The starting design was a 118-residue nanobody directed at a bacterial ribbon-helix-helix protein of the CopG family.

Target sequence: MKTGTSPKTLRIPKDTIADIERVAKEKKTTFSKEANRRLANKGGSDTNYPLFLAKTQTIINLCFEGVRTGSEEPIKKAQEEERKLWTKIMTSSK

Starting nanobody: QVQLQESGGGLVQAGGSLRLSCAASGTDLSLYPVGWYRQAPGKERELVAGIGLLDSTDYADSVKSRFTISRDNAKNTVYLQMNSLKPEDTAVYYCAAPSYARRRVVYWGQGTQVTVSS

Predicted complex (target, then binder):
């Protein structure tokens, strides 16, 4: 583990990069600030790849919580959140 | 190369049952949500049932309680059990899976005809 600071590298779809650049230019801010805003989900329902990864991490953490505690409640919550994600993908082909 | 193949369609009388199968090659379906879609003549293709990686499911209102989606990861196969069939269920049924990178359904089977006679 690196001490002090830890730069992170993300693989982001090219069309998402272009949209972040466009919005950053419009807002007179930086790529990094706009990207971080989207990771925090403060700009509303922005479906870029880093936000998708963050949502899948939440589902994974809920699954680990269920296994760790032996409780079904986190698993049910993980299933609900997973259902919302894949349903959106499966019906968004329009 | 992802390939999906439906089977199990056919002609059945109203009130009857069919089980459709969707077998995959070139990918591991346990890593993807999978949906069953149907398209009747003159209508748009619609999602009737879907199953996620954690076996969460969702159904169109028109098929709720009558259709059950399931998966057998050992056989790399997804099933649609269709009970209490109605003439309105007559359609070509397709199984499908998304591309995560494109965030939309990309991989389609060739379809299997289901015909429900009154």
């Amino acid at each position: 583990m690196k001490t002090g600071t830890s730069p992170k590298t993300l693989r982001i779809p090219k069309d998402t990069i272009a949209d972040i650049e466009r919005v950053a230019k419009e807002k007179k801010t930086t790529f990094s600030k706009e990207a971080n805003r989207r990771l925090a989900n403060k700009g509303g329902s922005d479906t870029n790849y880093p936000l998708f990864l963050a949502k899948t991490q939440t589902i994974i953490n809920l699954c680990f919580e269920g296994v760790r505690t032996g409780s079904e409640e986190p698993i049910k919550k993980a299933q609900e959140e997973e259902r919302k994600l894949w349903t959106k993908i499966m019906t968004s082909s329009k | 190369q992802v390939q999906l193949q439906e089977s199990g369609g056919g002609l059945v009388q109203a009130g009857g049952s069919l089980r459709l199968s969707c077998a995959a090659s070139g990918t591991d379906l346990s890593l993807y949500p999978v949906g069953w879609y149907r398209q009747a003549p003159g209508k748009e293709r619609e999602l009737v049932a879907g199953i996620g990686l954690l076996d969460s499911t969702d159904y169109a209102d028109s098929v709720k309680s009558r259709f059950t989606i399931s998966r057998d990861n050992a056989k790399n196969t997804v099933y649609l059990q269709m009970n209490s069939l109605k003439p309105e269920d007559t359609a070509v049924y397709y199984c499908a899976a998304p591309s995560y990178a494109r965030r939309r359904v990309v991989y389609w089977g060739q379809g299997t005809q289901v015909t429900v006679s009154s």

All structures and binding outcomes here were estimated by computation, and none was measured.

The nanobody sat mainly along the target helix running through Q79, E82, R83, W86, I89 and M90. Its CDR2 residues L53, L54, S56 and D58 met the stretch from target Q79 to W86. Binder P33 in CDR1, Y37 in the framework, and P98 and V105 in CDR3 gathered around target M90, while binder Y100 and R103 reached target F52 and N48, respectively. Every replacement was made in the binder, starting from the running best.

## Variant 1: G52A

G52 in CDR2 only grazed target E82 and W86. For the G52A variant, the predicted strength of binding shrank. No reliable pose emerged, but there may have been too little room for even a methyl group.

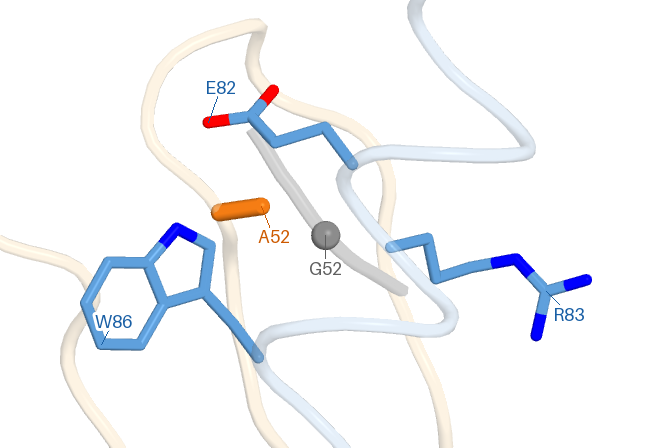
G52A beside target E82, R83 and W86, with the old side chain in gray, the new one in orange and target residues in blue. Here and below, any dashes link polar atoms that lie close in one sampled model; a bond that most other predictions lack is treated as absent in the text.

## Variant 2: D55N

D55 in CDR2 made marginal contact with target E82. Predicted affinity following D55N turned out essentially unchanged, and D55 stayed. The pose shifted, but N55 still only brushed E82, suggesting that the charge mattered little.

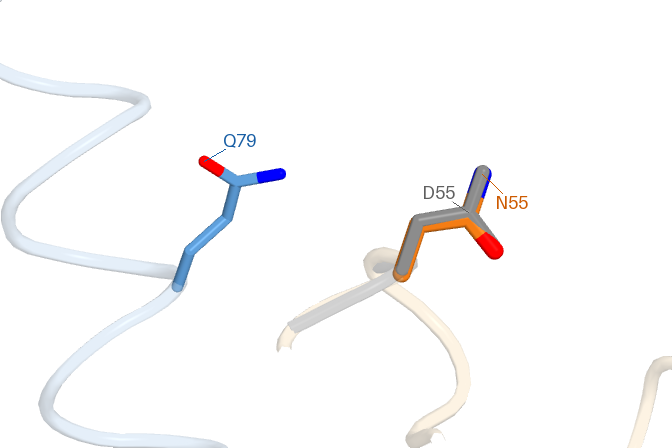
D55N near target Q79, with the old binder laid onto the new pose.

## Variant 3: S56P

S56 in CDR2 lay against target Q79 and R83 and hydrogen-bonded to E82 and W86. Compared with the running best, S56P produced looser modelled binding. The variant could not be placed confidently. Proline lacks both a hydroxyl and a backbone NH, so it probably could not sustain those bonds.

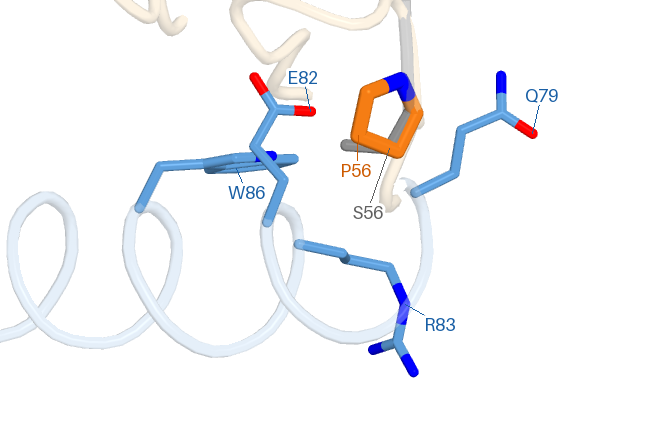
S56P laid onto the earlier pose, with target Q79, E82, R83 and W86.

## Variant 4: G52S

Serine replaced the glycine that skimmed target E82 and W86. The computed change in binding was a decrease. As with alanine, no dependable pose was found, which pointed to a need for glycine's small size or backbone freedom.

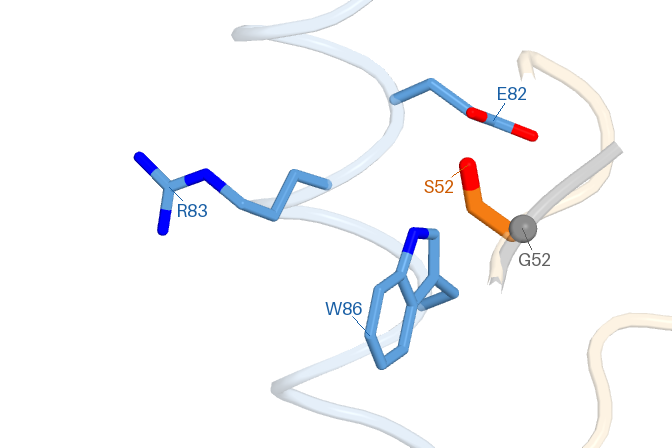
G52S laid onto the earlier pose, with target E82, R83 and W86.

## Variant 5: V105Y

V105 in CDR3 rested on target M90. For the V105Y variant, expected binding strength fell. Its placement was uncertain, and the ring may have been too bulky for valine's space.

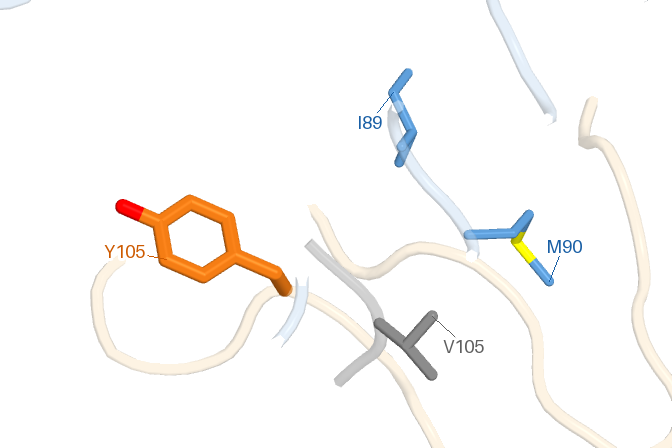
V105Y laid onto the earlier pose, with target I89 and M90.

## Variant 6: I51N

I51 in CDR2 scarcely reached target W86. Predicted affinity following I51N turned out higher, and this variant became the running best.

N51 was just as peripheral, so its own contacts did not explain the gain. Elsewhere, binder L47 met target M90, and binder D58 and Y100 gained hydrogen bonds to target T87 and E82, respectively. Binder P98 left target I89, and binder V105 left M90. The replacement seemed to act indirectly, by reseating the interface.

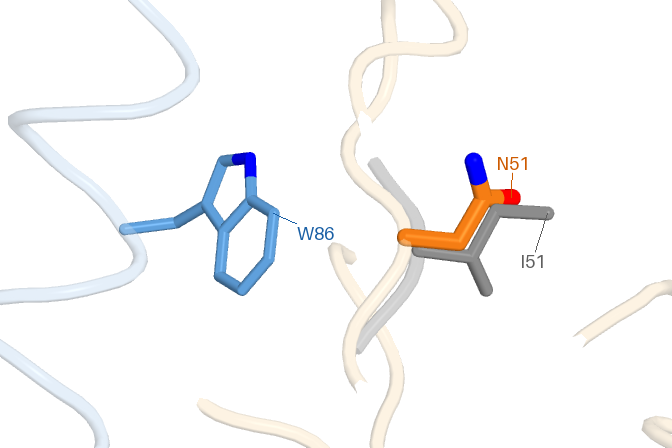
I51N near target W86, with the old binder laid onto the new pose.

## Variant 7: S56G

Glycine replaced the serine that bonded to target E82 and W86 and touched Q79 and R83. Against the running best, S56G produced far looser predicted binding. No trustworthy pose remained. Glycine and proline have opposite effects on flexibility, so the missing hydroxyl was the likeliest common cause.

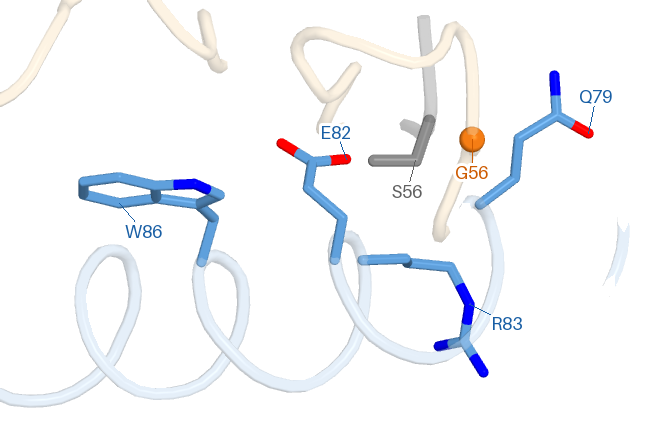
S56G with target Q79, E82, R83 and W86.

## Variant 8: P98L

P98 in CDR3 leaned on target M90. The modelled change in binding for P98L was an increase, and the replacement was carried forward.

L98 contacted target W86, I89 and M90, and the longer hydrophobic side chain probably covered this nonpolar patch more fully. Binder W108 also reached target K94, while packing was lost between binder L47 and target T91 and between binder R103 and target D46.

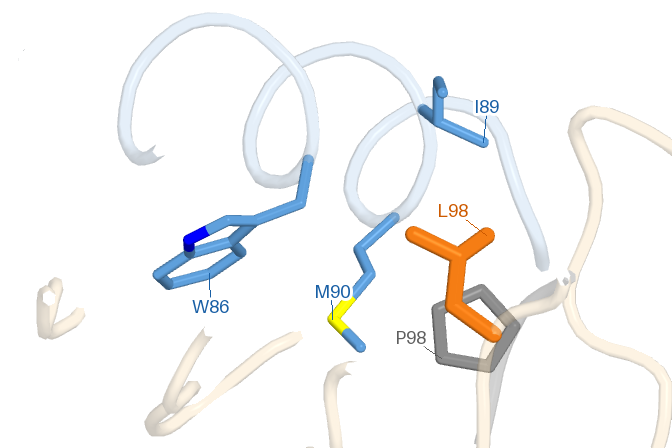
P98L with target W86, I89 and M90, the old binder laid onto the new pose.

## Variant 9: L31P, S56R and R103S

L31 in CDR1 had no lasting target contact, and S56 bonded to target E82 and W86. R103 in CDR3 formed a salt bridge with target D46 and lay against Y49 and F52. For this variant, predicted binding strength shrank sharply. No pose was convincing. Losing the S56 hydroxyl fitted earlier results, but the three effects could not be separated.

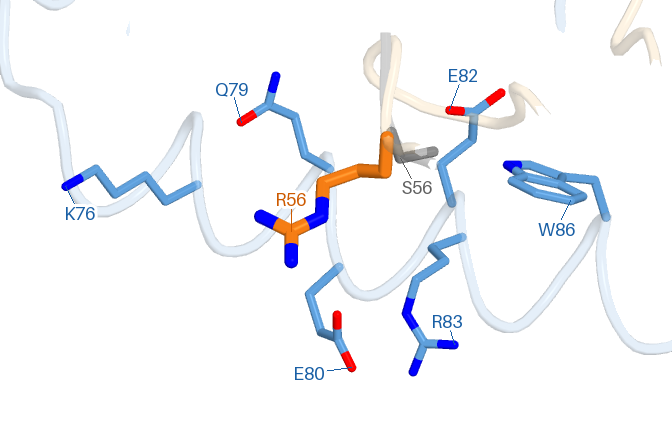
S56R laid onto the earlier pose, with target K76, Q79, E80, E82, R83 and W86.

## Variant 10: V105I

V105 now sat against target S93. Computed affinity following V105I turned out about the same, leaving the running best in place. I105 only grazed target M90 and S93, and a similar branched hydrophobic residue was apparently tolerated.

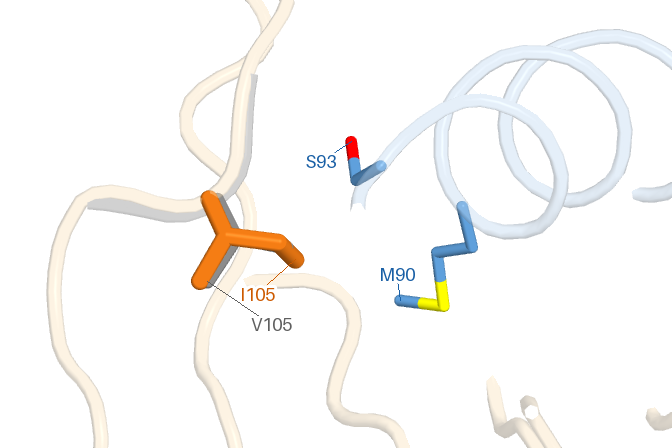
V105I with target M90 and S93, the old binder laid onto the new pose.

## Variant 11: V105N

Asparagine replaced the same valine beside target S93. Compared with the running best, V105N produced much looser modelled binding.

N105 held no stable target contact. Binder Y100 lost its hydrogen bond and packing with target E82, and binder S56 left target Q79, although binder R104 met target F52. Together with the tyrosine and isoleucine results, this suggested that a modest aliphatic residue here helped position CDR3.

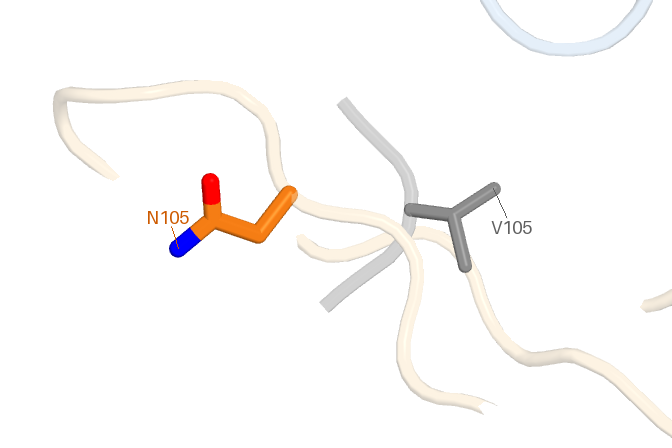
V105N, with the old binder laid onto the new pose and no target residue close enough to draw.

## Variant 12: R102Y

R102 in CDR3 had no consistent contact with the target. The predicted change in binding for R102Y was negligible, and the running best stood. Y102 also found no partner, which probably explained the indifference.

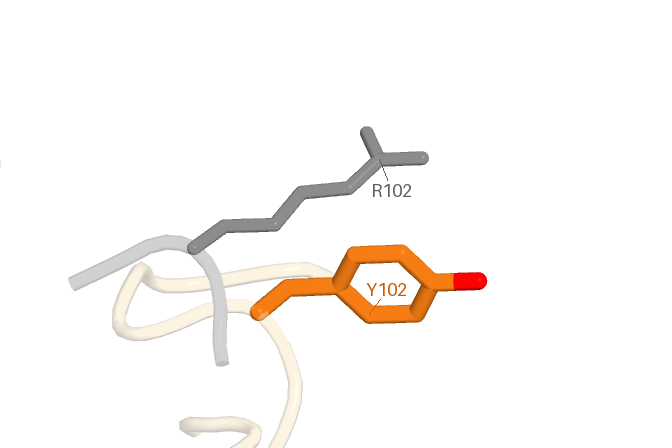
R102Y, with no target residue close enough to draw.

## Variant 13: G50V

G50 in CDR2 lightly touched target W86. For the G50V variant, computed binding strength declined.

V50 reached target M90, and binder L47, D58 and Y100 gained contacts with target T91, T87 and T56, respectively. However, target W86 lost its hydrogen bond to binder S56 and its packing with D58, and target E82 lost its bond to binder Y100. The added bulk seemed to displace interactions worth more than those it made.

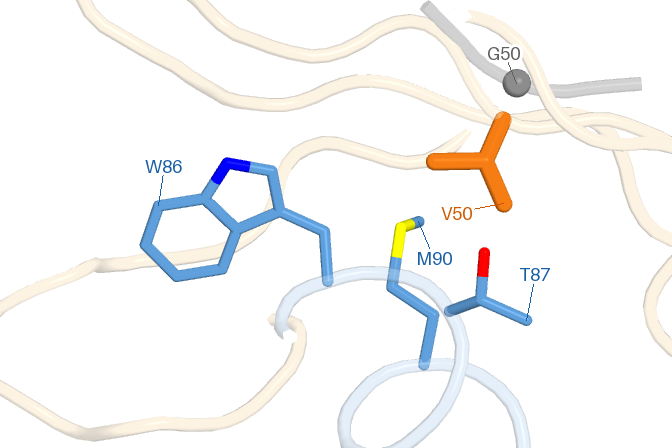
G50V with target W86, T87 and M90.

## Variant 14: R102Y, R103Y and V105I

R102 had no regular partner, R103 touched target D46, Y49 and F52, and V105 touched target S93. Predicted affinity following the three replacements turned out higher, and all entered the running best.

Y103 gave up the salt bridge but nestled against target Y49, F52, L53 and I89 and hydrogen-bonded to T56. Binder Y102 remained unengaged and I105 marginal, while binder S56 and Y100 lost packing with target Q79 and F52, respectively. R103Y was never tested alone, but its companions had each been neutral. The likeliest explanation was a ring suited to the hydrophobic patch, with a hydroxyl available for the nearby threonine.

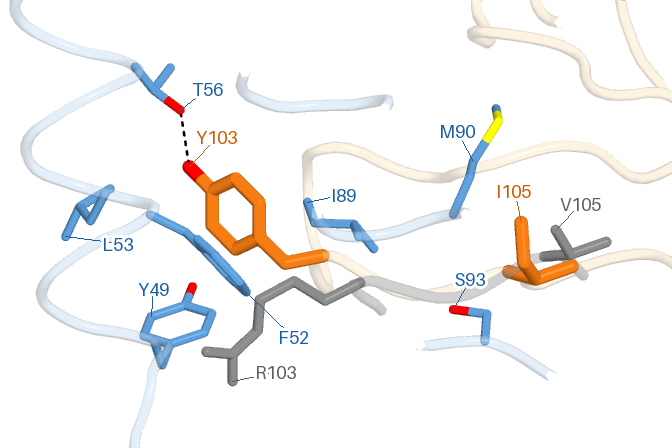
R103Y and V105I with target Y49, F52, L53, T56, I89, M90 and S93.

## Variant 15: G52H

G52 still lay just within reach of target E82 and W86. Against the running best, G52H produced far looser predicted binding. Again no reliable pose emerged. The largest side chain tried here fared worst, consistent with crowding.

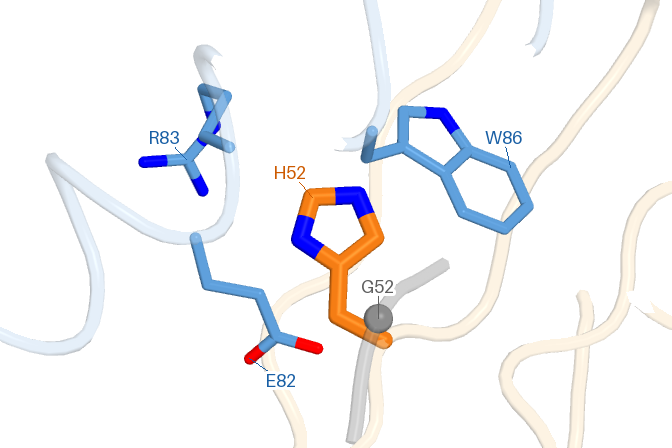
G52H with target E82, R83 and W86.

## Variant 16: L53F, L54F and D58I

Binder L53 bonded through its backbone to target E82. L54 made backbone bonds to target Q79 and E82 and packed against both and A78. D58 touched target R83 and W86, with a salt bridge to R83 and a hydrogen bond to T87. The computed change in binding for this variant was a decrease.

F53 kept its backbone bond, F54 retained only packing with target Q79 and E82, and I58 merely rested on target W86 and T87. Binder S56 lost its bond to target E82, and binder Y37 moved its packing from target M90 to S93 as binder I105 met M90. The thinner polar network was a plausible cause, though no single replacement could be blamed.

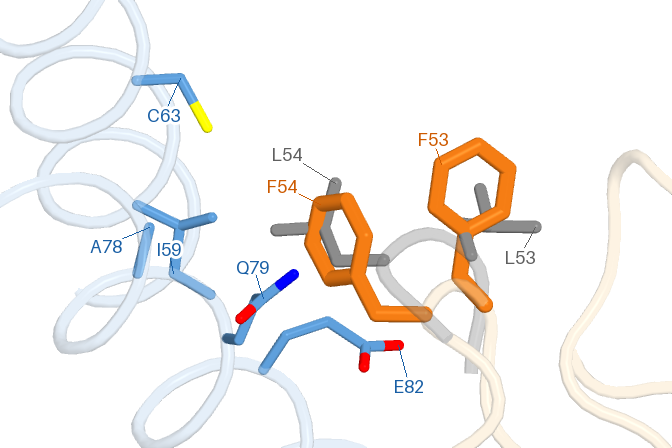
L54F and L53F with target I59, C63, A78, Q79 and E82.

## Variant 17: Y102L

Y102 made no persistent target contact. For the Y102L variant, modelled binding strength held about level, and tyrosine stayed. L102 was equally unengaged, so this side chain appeared to contribute little.

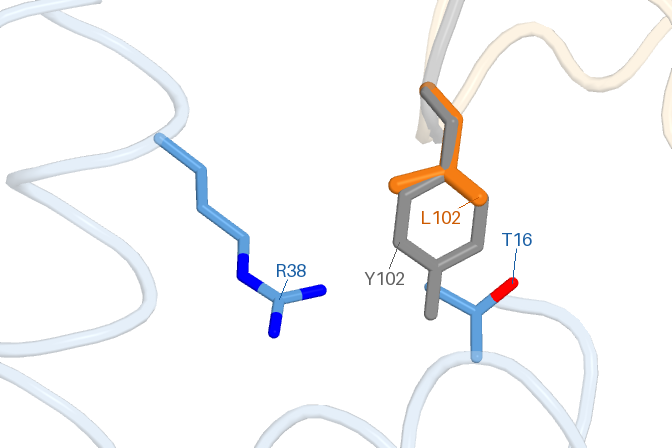
Y102L with target T16 and R38, the old binder laid onto the new pose.

## Variant 18: L54M

L54 lay against target A78, Q79 and E82. Expected affinity following L54M turned out roughly unchanged, and leucine was retained. M54 reached target C63 but lost the backbone bond to E82. Binder S56 regained target Q79, while binder D58 lost packing with target R83. The trades may have cancelled out.

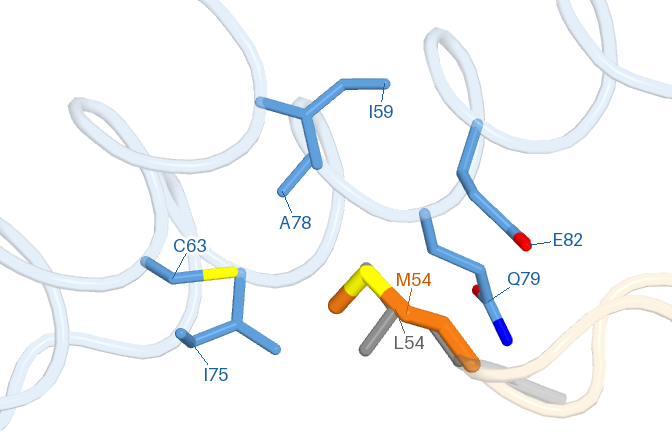
L54M with target I59, C63, I75, A78, Q79 and E82.

## Variant 19: D58Q, L98N and Y100P

D58 engaged target R83, W86 and T87, and L98 covered target W86, I89 and M90. Y100 in CDR3 bonded to target E82 and also touched L85 and W86. Compared with the running best, these replacements produced much looser predicted binding. No pose could be trusted. A charge, a hydrophobic side chain and a ring had vanished together from around target W86, and any of these losses could have contributed.

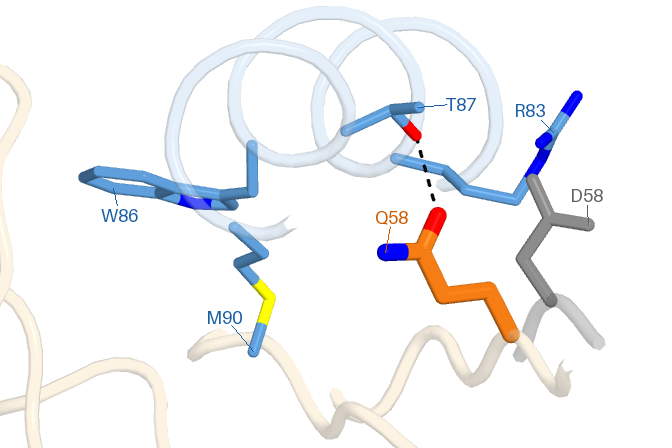
D58Q with target R83, W86, T87 and M90.

## The final design

The overall best was variant 14, carrying I51N, P98L, R102Y, R103Y and V105I. It was predicted to bind far better than the start, with moderate confidence in its modelled interface.

Final sequence: QVQLQESGGGLVQAGGSLRLSCAASGTDLSLYPVGWYRQAPGKERELVAGNGLLDSTDYADSVKSRFTISRDNAKNTVYLQMNSLKPEDTAVYYCAALSYAYYRIVYWGQGTQVTVSS

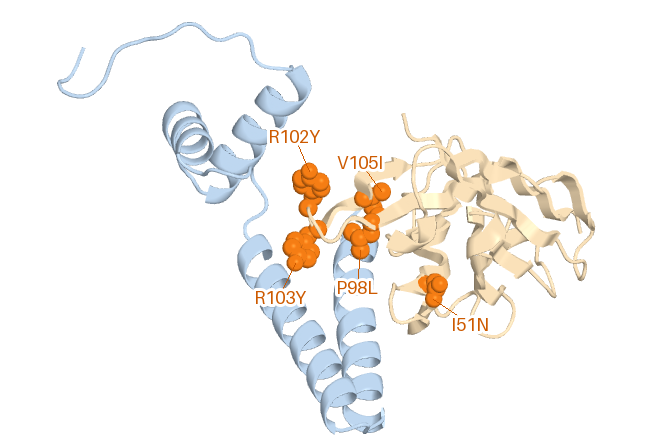
The whole final complex, with the target in pale blue, the binder in pale orange and side chains that differ from the start as orange spheres.

The predictions favored a polar grip on target E82, R83, W86 and T87. This came from a small hydroxyl residue at binder 56, an acid at 58, tyrosine at 100 and the backbone of 53 and 54, apparently helped indirectly by asparagine at 51. They also favored hydrophobic cover, with leucine at binder 98 over target W86, I89 and M90, and probably tyrosine at 103 against target Y49, F52 and L53. Binder P33, Y37 and L47 added packing around target W86 and M90, and framework E44 and R45 held target K94, though none of these was varied.

Binder 102 tolerated varied side chains, 54 accepted methionine, and 105 suited valine or isoleucine. The predictions argued against adding bulk at binder G50 or G52, replacing S56, putting tyrosine or asparagine at 105, or removing several contacts around target E82 and W86 at once.